# Nanobody design against an Acidobacteriota ArsR family regulator

The target is an ArsR family transcriptional regulator from an Acidobacteriota bacterium, possibly just one domain of it.

Target sequence: MAERMIEDVRHEAERGTLLFCLILRKLEWMPFTELRKQMARQGYPMGDAQLQFHLNYLSQGGYVETDTLRSGRVLVEMKRVRATKRAVDLHDGRIPSDPGVAF

Starting nanobody (VHH), numbered sequentially along the chain: QVQLVESGGGLVQAGGSLTLSCVASGRTFGIGTMGWFRQAPGKEREFVAAISSVLDRTNYADSVKGRFTISRDDAKNTVYLQMNSLKPEETAVYYCAATETFRPPRRPEEYSYWGQGTQVTVSS

This is the structural model for those sequences.
Amino acid sequence: MAERMIEDVRHEAERGTLLFCLILRKLEWMPFTELRKQMARQGYPMGDAQLQFHLNYLSQGGYVETDTLRSGRVLVEMKRVRATKRAVDLHDGRIPSDPGVAF
Amino acid sequence: QVQLVESGGGLVQAGGSLTLSCVASGRTFGIGTMGWFRQAPGKEREFVAAISSVLDRTNYADSVKGRFTISRDDAKNTVYLQMNSLKPEETAVYYCAATETFRPPRRPEEYSYWGQGTQVTVSS
Repeated sequence: MAERMIEDVRHEAERGTLLFCLILRKLEWMPFTELRKQMARQGYPMGDAQLQFHLNYLSQGGYVETDTLRSGRVLVEMKRVRATKRAVDLHDGRIPSDPGVAF
Repeated sequence: QVQLVESGGGLVQAGGSLTLSCVASGRTFGIGTMGWFRQAPGKEREFVAAISSVLDRTNYADSVKGRFTISRDDAKNTVYLQMNSLKPEETAVYYCAATETFRPPRRPEEYSYWGQGTQVTVSS
């Protein structure tokens, strides 16, 4: 087992909080901008790069899905994310815990 | 913390109906499931019904399926138990319970928060 760093503990908590916010949206799509607002309200302000870093981790675990909406008349991108049922099972302890996620 | 307050208990004739309410207050963000248990004198608490705060998921005890309906009002942090076709053996103290998991568990030891209970008495 590798030694845990303070950064690892913070990252684990940020990911758990991200998943919790998404689960509370009832597994519906949430824009990245709204998710960042929710995270800041929970005491974890973060930029786009840090958010993407965590979402990559969570996506590799199957806990979230992401996509991008585009306007057909104006090229406006909206990145969005939702939690999966696997994220709920992780939170509930119905599947093995993930060391990179702390609820 | 979370406080749970039941209401709606009382005396009802067999075959009658009753609606129980449970209001959650305090730090409710952590609640993933709310539900109902009941305890008759001299018996262990028994699961009745539970509903997820985020999933489209309910659980019912087999003995109440088809007669009881659990529902919730998210805006009021309130869960309801509609009890129809009540039987005398359903006389008990009914307890509201809540827990952090989003899939509704059936065992009382999985529930973290409990109300004080409301008496339901079903007369012959």

Every structure and binding outcome here comes from computation, and none from experiment.

## 1. P105L

P105, in the binder's CDR3, has no steady contact with the target. The sequence containing P105L is predicted to bind more loosely than the starting design.

The mutant has no reliable docked position, and the change is dropped. Proline restricts the backbone, so it may help shape CDR3 without touching the target itself.

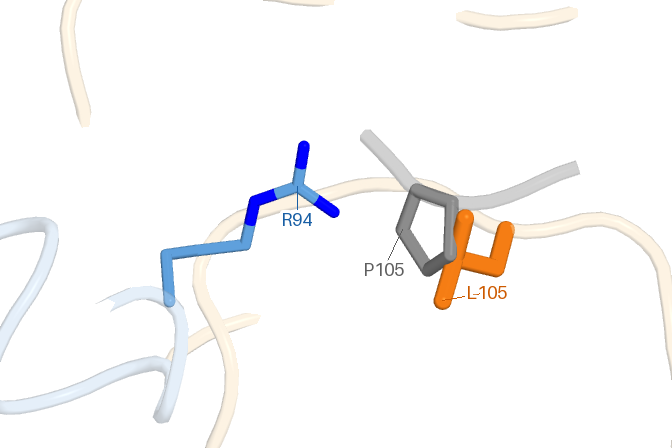
P105L near target R94, with the old side chain in gray, the new one in orange and target residues in blue. Dashes in these pictures mark polar contacts in a single prediction; the text follows the consensus of the predictions, so the two can differ.

## 2. E100K

E100K reverses the charge of a CDR3 residue that only grazes target H91. The predicted outcome is a loss of affinity.

The model cannot place this mutant with confidence, and E100 stays. Losing so faint a contact hardly explains the result, though a long, positive side chain may be unwelcome here.

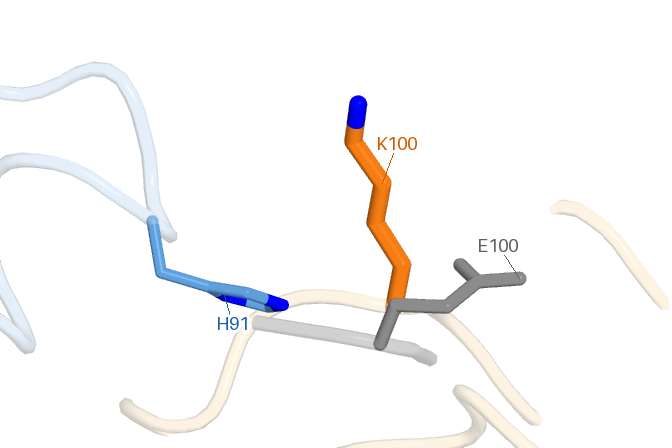
E100K beside target H91.

## 3. F29V

F29, in CDR1, lightly touches target F20 and L24. Against the target, the F29V form is predicted to perform better than the starting design.

V29 touches the same two residues just as lightly, so the contacts do not explain the gain. A smaller hydrophobic side chain may fit more easily at the edge of this patch. The mutant becomes the best design so far.

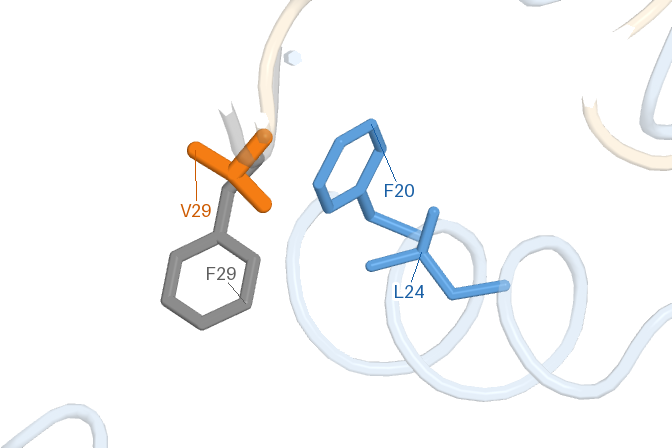
F29V with target F20 and L24.

## 4. F102L

F102, in CDR3, packs against target F20, I23, L24, V88 and H91, and makes a backbone hydrogen bond to target D92. If F102L is introduced, the predicted verdict for binding is severe impairment.

No dependable pose emerges, and F102 is kept. Leucine is also hydrophobic, but probably lacks the size and flat face needed to span this largely nonpolar surface on the target's helices.

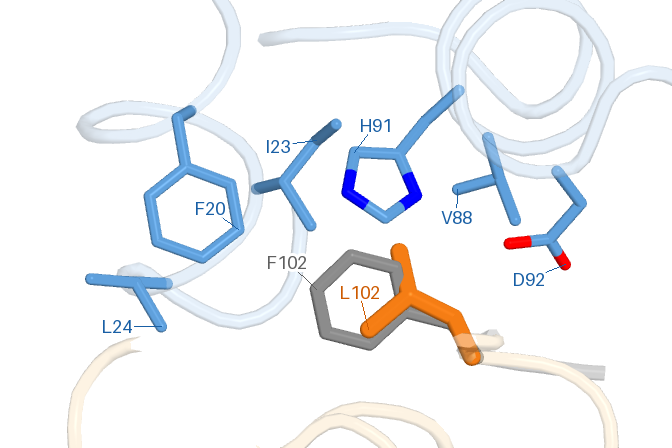
F102L among target F20, I23, L24, V88, H91 and D92.

## 5. L55R+R103Y

L55, in CDR2, packs against target V88. R103, in CDR3, forms a salt bridge with target D89 and a backbone hydrogen bond to target D92, and lies against the like-charged target R94. L55R+R103Y is predicted to render the binder far less potent at binding than the best design so far.

The complex is uncertain, and neither change is kept. One puts a charge at a hydrophobic contact and the other removes a salt bridge, but this mutant cannot separate their effects.

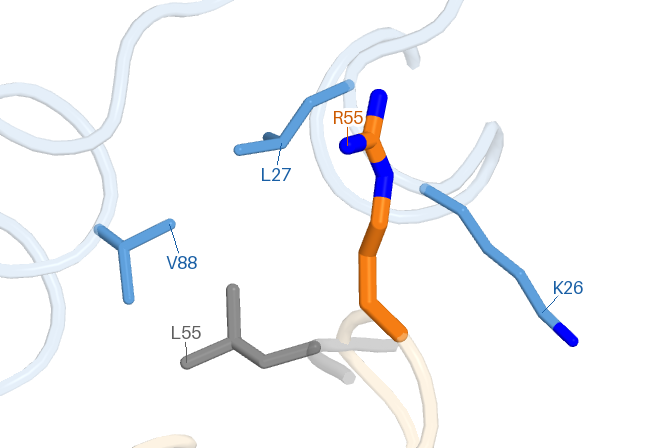
L55R laid onto the earlier design's pose, with target K26, L27 and V88.

## 6. R103Y

R103Y now comes alone, replacing the CDR3 arginine that contacts target D89, D92 and R94. This mutant gives a large predicted loss of affinity.

Again there is no trustworthy pose, and the change is set aside. R103Y suffices for a large loss in this background, plausibly because tyrosine cannot form the salt bridge with target D89.

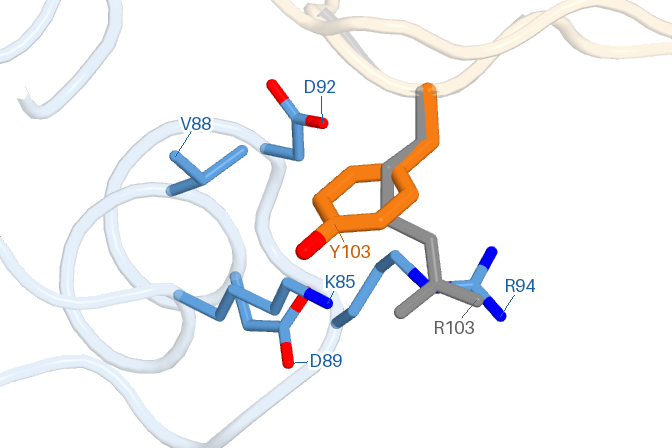
R103Y laid onto the earlier design's pose, with target K85, V88, D89, D92 and R94.

## 7. R57E+R103Y

R57, in CDR2, has no steady target contact, while R103 still pairs with target D89. The sequence containing R57E+R103Y is predicted to bind more tightly than the best design so far.

Y103 packs against target V88, D92 and R94, hydrogen-bonds to D89 and keeps the backbone bond to D92. E57 just reaches target K85. Since R103Y alone scores so poorly, R57E makes the difference when tyrosine is present, perhaps by turning repulsion from target K85 into attraction. R57E is not tested alone, so whether the tyrosine adds anything is unknown. Both changes are carried forward.

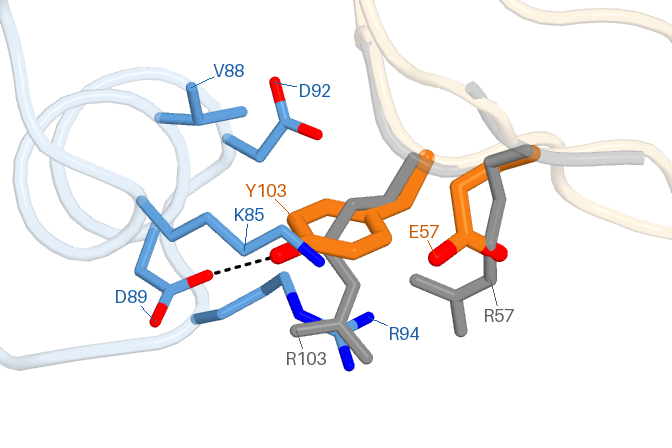
R57E+R103Y with target K85, V88, D89, D92 and R94.

## 8. Y103Q

Y103Q removes the CDR3 ring that lies against target V88, D92 and R94 and hydrogen-bonds to D89. The predicted outcome is about the same affinity as the best design so far.

Q103 hydrogen-bonds to target K85, D89 and D92, packs against K85, V88 and R94, and retains the backbone bond. Added polar contacts may offset the lost ring, which suggests that this site does not require an aromatic residue. Y103 stays.

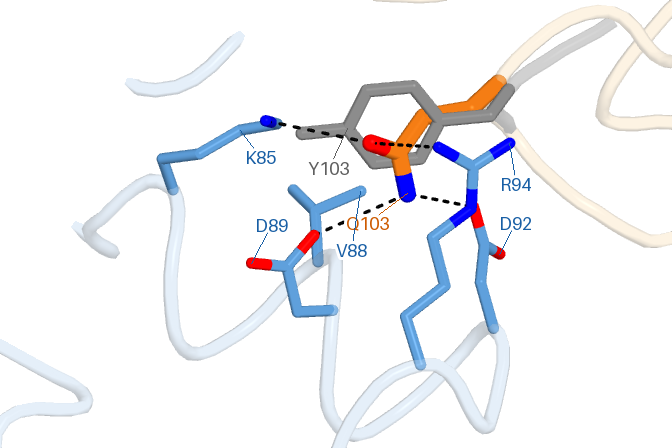
Y103Q with target K85, V88, D89, D92 and R94.

## 9. S53R+Y103K

S53, in CDR2, brushes target K26, and Y103 contacts target V88, D89, D92 and R94. Against the target, the S53R+Y103K form is predicted to perform worse than the best design so far.

R53 packs against target L24. K103 restores the salt bridge with target D89 and keeps the backbone bond to D92 and the packing on R94, but no longer packs on V88 or D92. Binder V29 now packs against target F20, while binder F102 loses that contact. This shift, or the added positive charge near target K26 and R94, may outweigh the salt bridge. Neither change can be blamed alone, and both are dropped.

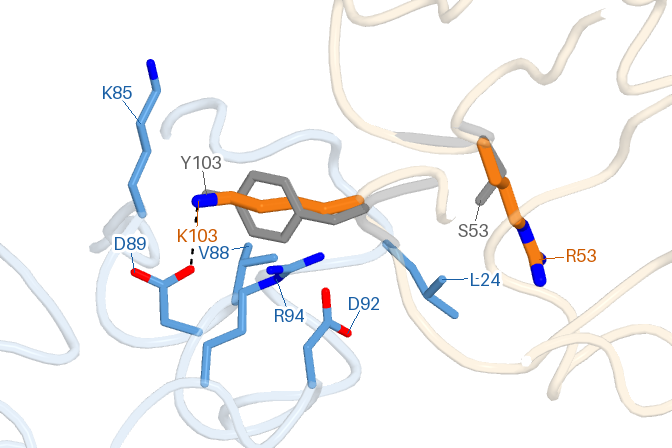
S53R+Y103K with target L24, K85, V88, D89, D92 and R94.

## 10. T101Y

T101, in CDR3, packs against target D92. If T101Y is introduced, binding is expected to be greatly impaired.

The mutant finds no convincing pose, so T101 remains. A bulky ring may not fit where the loop runs close enough to target D92 for backbone hydrogen bonds.

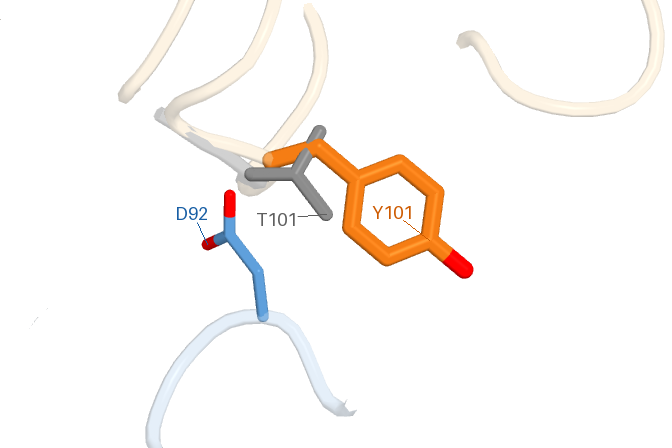
T101Y laid onto the earlier design's pose, beside target D92.

## 11. F102Q+Y103A

In CDR3, F102 covers the hydrophobic patch around target I23, L24 and V88, and Y103 reaches target D89 and R94. F102Q+Y103A is predicted to leave the binder much less potent at binding than the best design so far.

The docking is unreliable, and both changes are discarded. Glutamine is a polar substitute on a nonpolar surface, and alanine has no side-chain hydrogen bond to offer. The loss agrees with F102L, but each change's share is unknown.

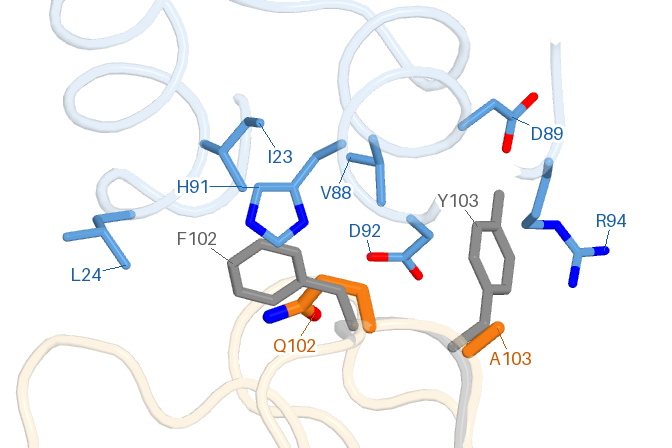
F102Q+Y103A laid onto the earlier design's pose, with target I23, L24, V88, D89, H91, D92 and R94.

## 12. V29I

V29, in CDR1, makes only glancing contact with target F20 and L24. Mutant V29I comes out roughly level with the best design so far in predicted affinity.

I29 packs against target L24, but the firmer contact brings no clear benefit. Either branched aliphatic residue seems to suit this peripheral position, and V29 is retained.

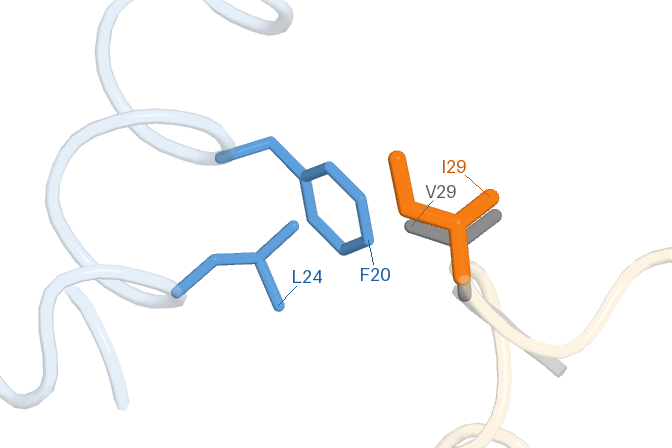
V29I with target F20 and L24.

## 13. S53D+Y103P

S53, in CDR2, is in faint contact with target K26, and Y103 hydrogen-bonds to target D89 and, through the backbone, to D92. The sequence containing S53D+Y103P is predicted to bind far more loosely than the best design so far.

Its placement is uncertain, and neither change is adopted. Proline has no backbone NH to donate and could distort CDR3 next to target D92. That is a plausible cause, though S53D may also contribute.

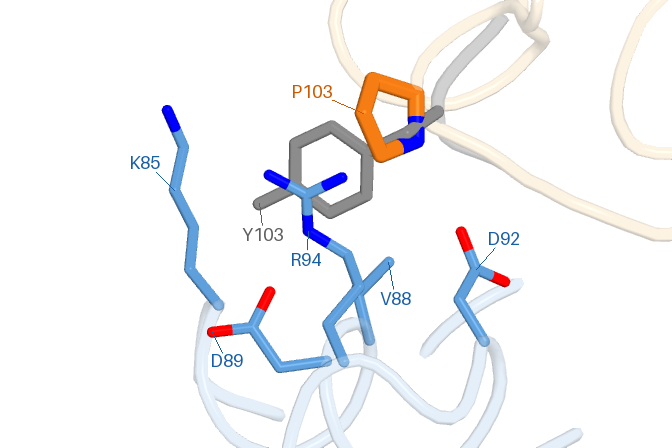
Y103P laid onto the earlier design's pose, with target K85, V88, D89, D92 and R94.

## 14. F102S

F102S replaces the CDR3 ring that sits among target F20, I23, L24, V88 and H91. The predicted outcome is a large loss of affinity.

The model settles on no clear pose, and F102 stays. Small, polar serine would leave the patch mostly uncovered. Together with F102L, this points to a need for a large aromatic side chain.

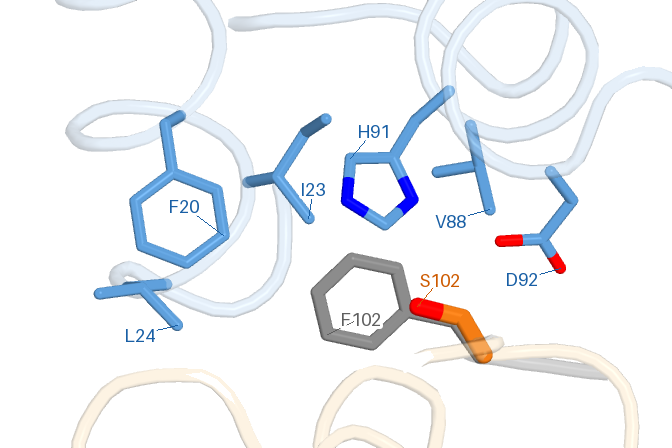
F102S laid onto the earlier design's pose, with target F20, I23, L24, V88, H91 and D92.

## 15. E100H

E100, in CDR3, still only skims target H91. Against the target, the E100H form is predicted to perform better than the best design so far.

H100 touches target H91 just as faintly, so its own contacts do not account for the gain. A mostly neutral ring may suit the loop better than charged glutamate or lysine, although lysine was tried in an earlier background. E100H is carried forward.

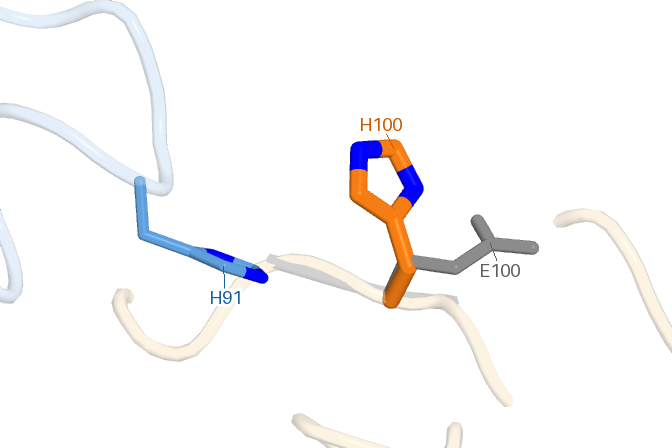
E100H beside target H91.

## 16. L55G

L55, in CDR2, rests against target V88. If L55G is introduced, the computed verdict for binding is strong impairment.

The mutant cannot be docked with confidence, and L55 is kept. Glycine removes the hydrophobic contact and may also make CDR2 more flexible.

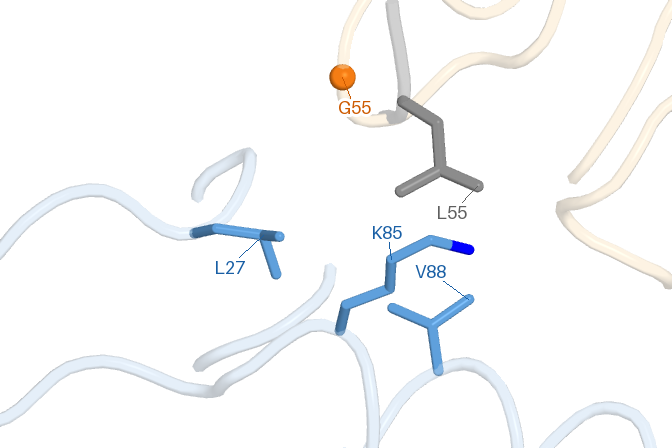
L55G with target L27, K85 and V88.

## The best design and what the target wants

The best design overall carries F29V+R57E+E100H+R103Y. It has a confidently modelled interface and is predicted to bind far better than the starting design.

Final sequence: QVQLVESGGGLVQAGGSLTLSCVASGRTVGIGTMGWFRQAPGKEREFVAAISSVLDETNYADSVKGRFTISRDDAKNTVYLQMNSLKPEETAVYYCAATHTFYPPRRPEEYSYWGQGTQVTVSS

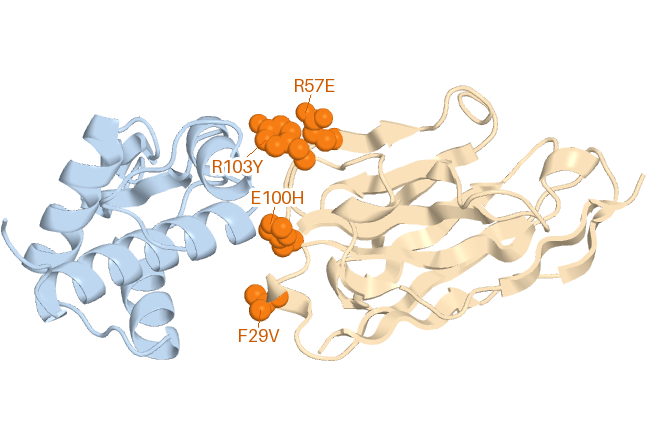
The whole final complex, with the target in pale blue, the binder in pale orange and the side chains that differ from the start as orange spheres.

The predictions favor a hydrophobic center built on binder F102, whose ring packs against target F20, I23, L24, V88 and H91. In CDR2, V54 adds packing on target I23, L24 and K26, and L55 on target V88. Beside the ring, compact T101 packs against target D92, which also makes backbone hydrogen bonds with binder positions 102 and 103.

Around this center, the predictions favor acidic residues facing the target's lysines. In the final model, binder E57 forms a salt bridge with target K85, and framework D74 forms one with target K26, although D74 is never varied. Binder position 103 suits a side chain that can hydrogen-bond to target D89 and pack against V88 and R94. Tyrosine and glutamine do about equally well there with E57 present, whereas tyrosine does poorly with R57. At the margins, the models prefer valine or isoleucine at binder position 29, histidine at 100 and proline at 105.

The predictions argue against shrinking binder F102, stripping away the L55 side chain, putting a bulky ring at 101 or placing lysine at 100. Arginine at 53 or 55, aspartate at 53, and lysine, alanine or proline at 103 appear only in double mutants that score worse, so the case against each is less certain.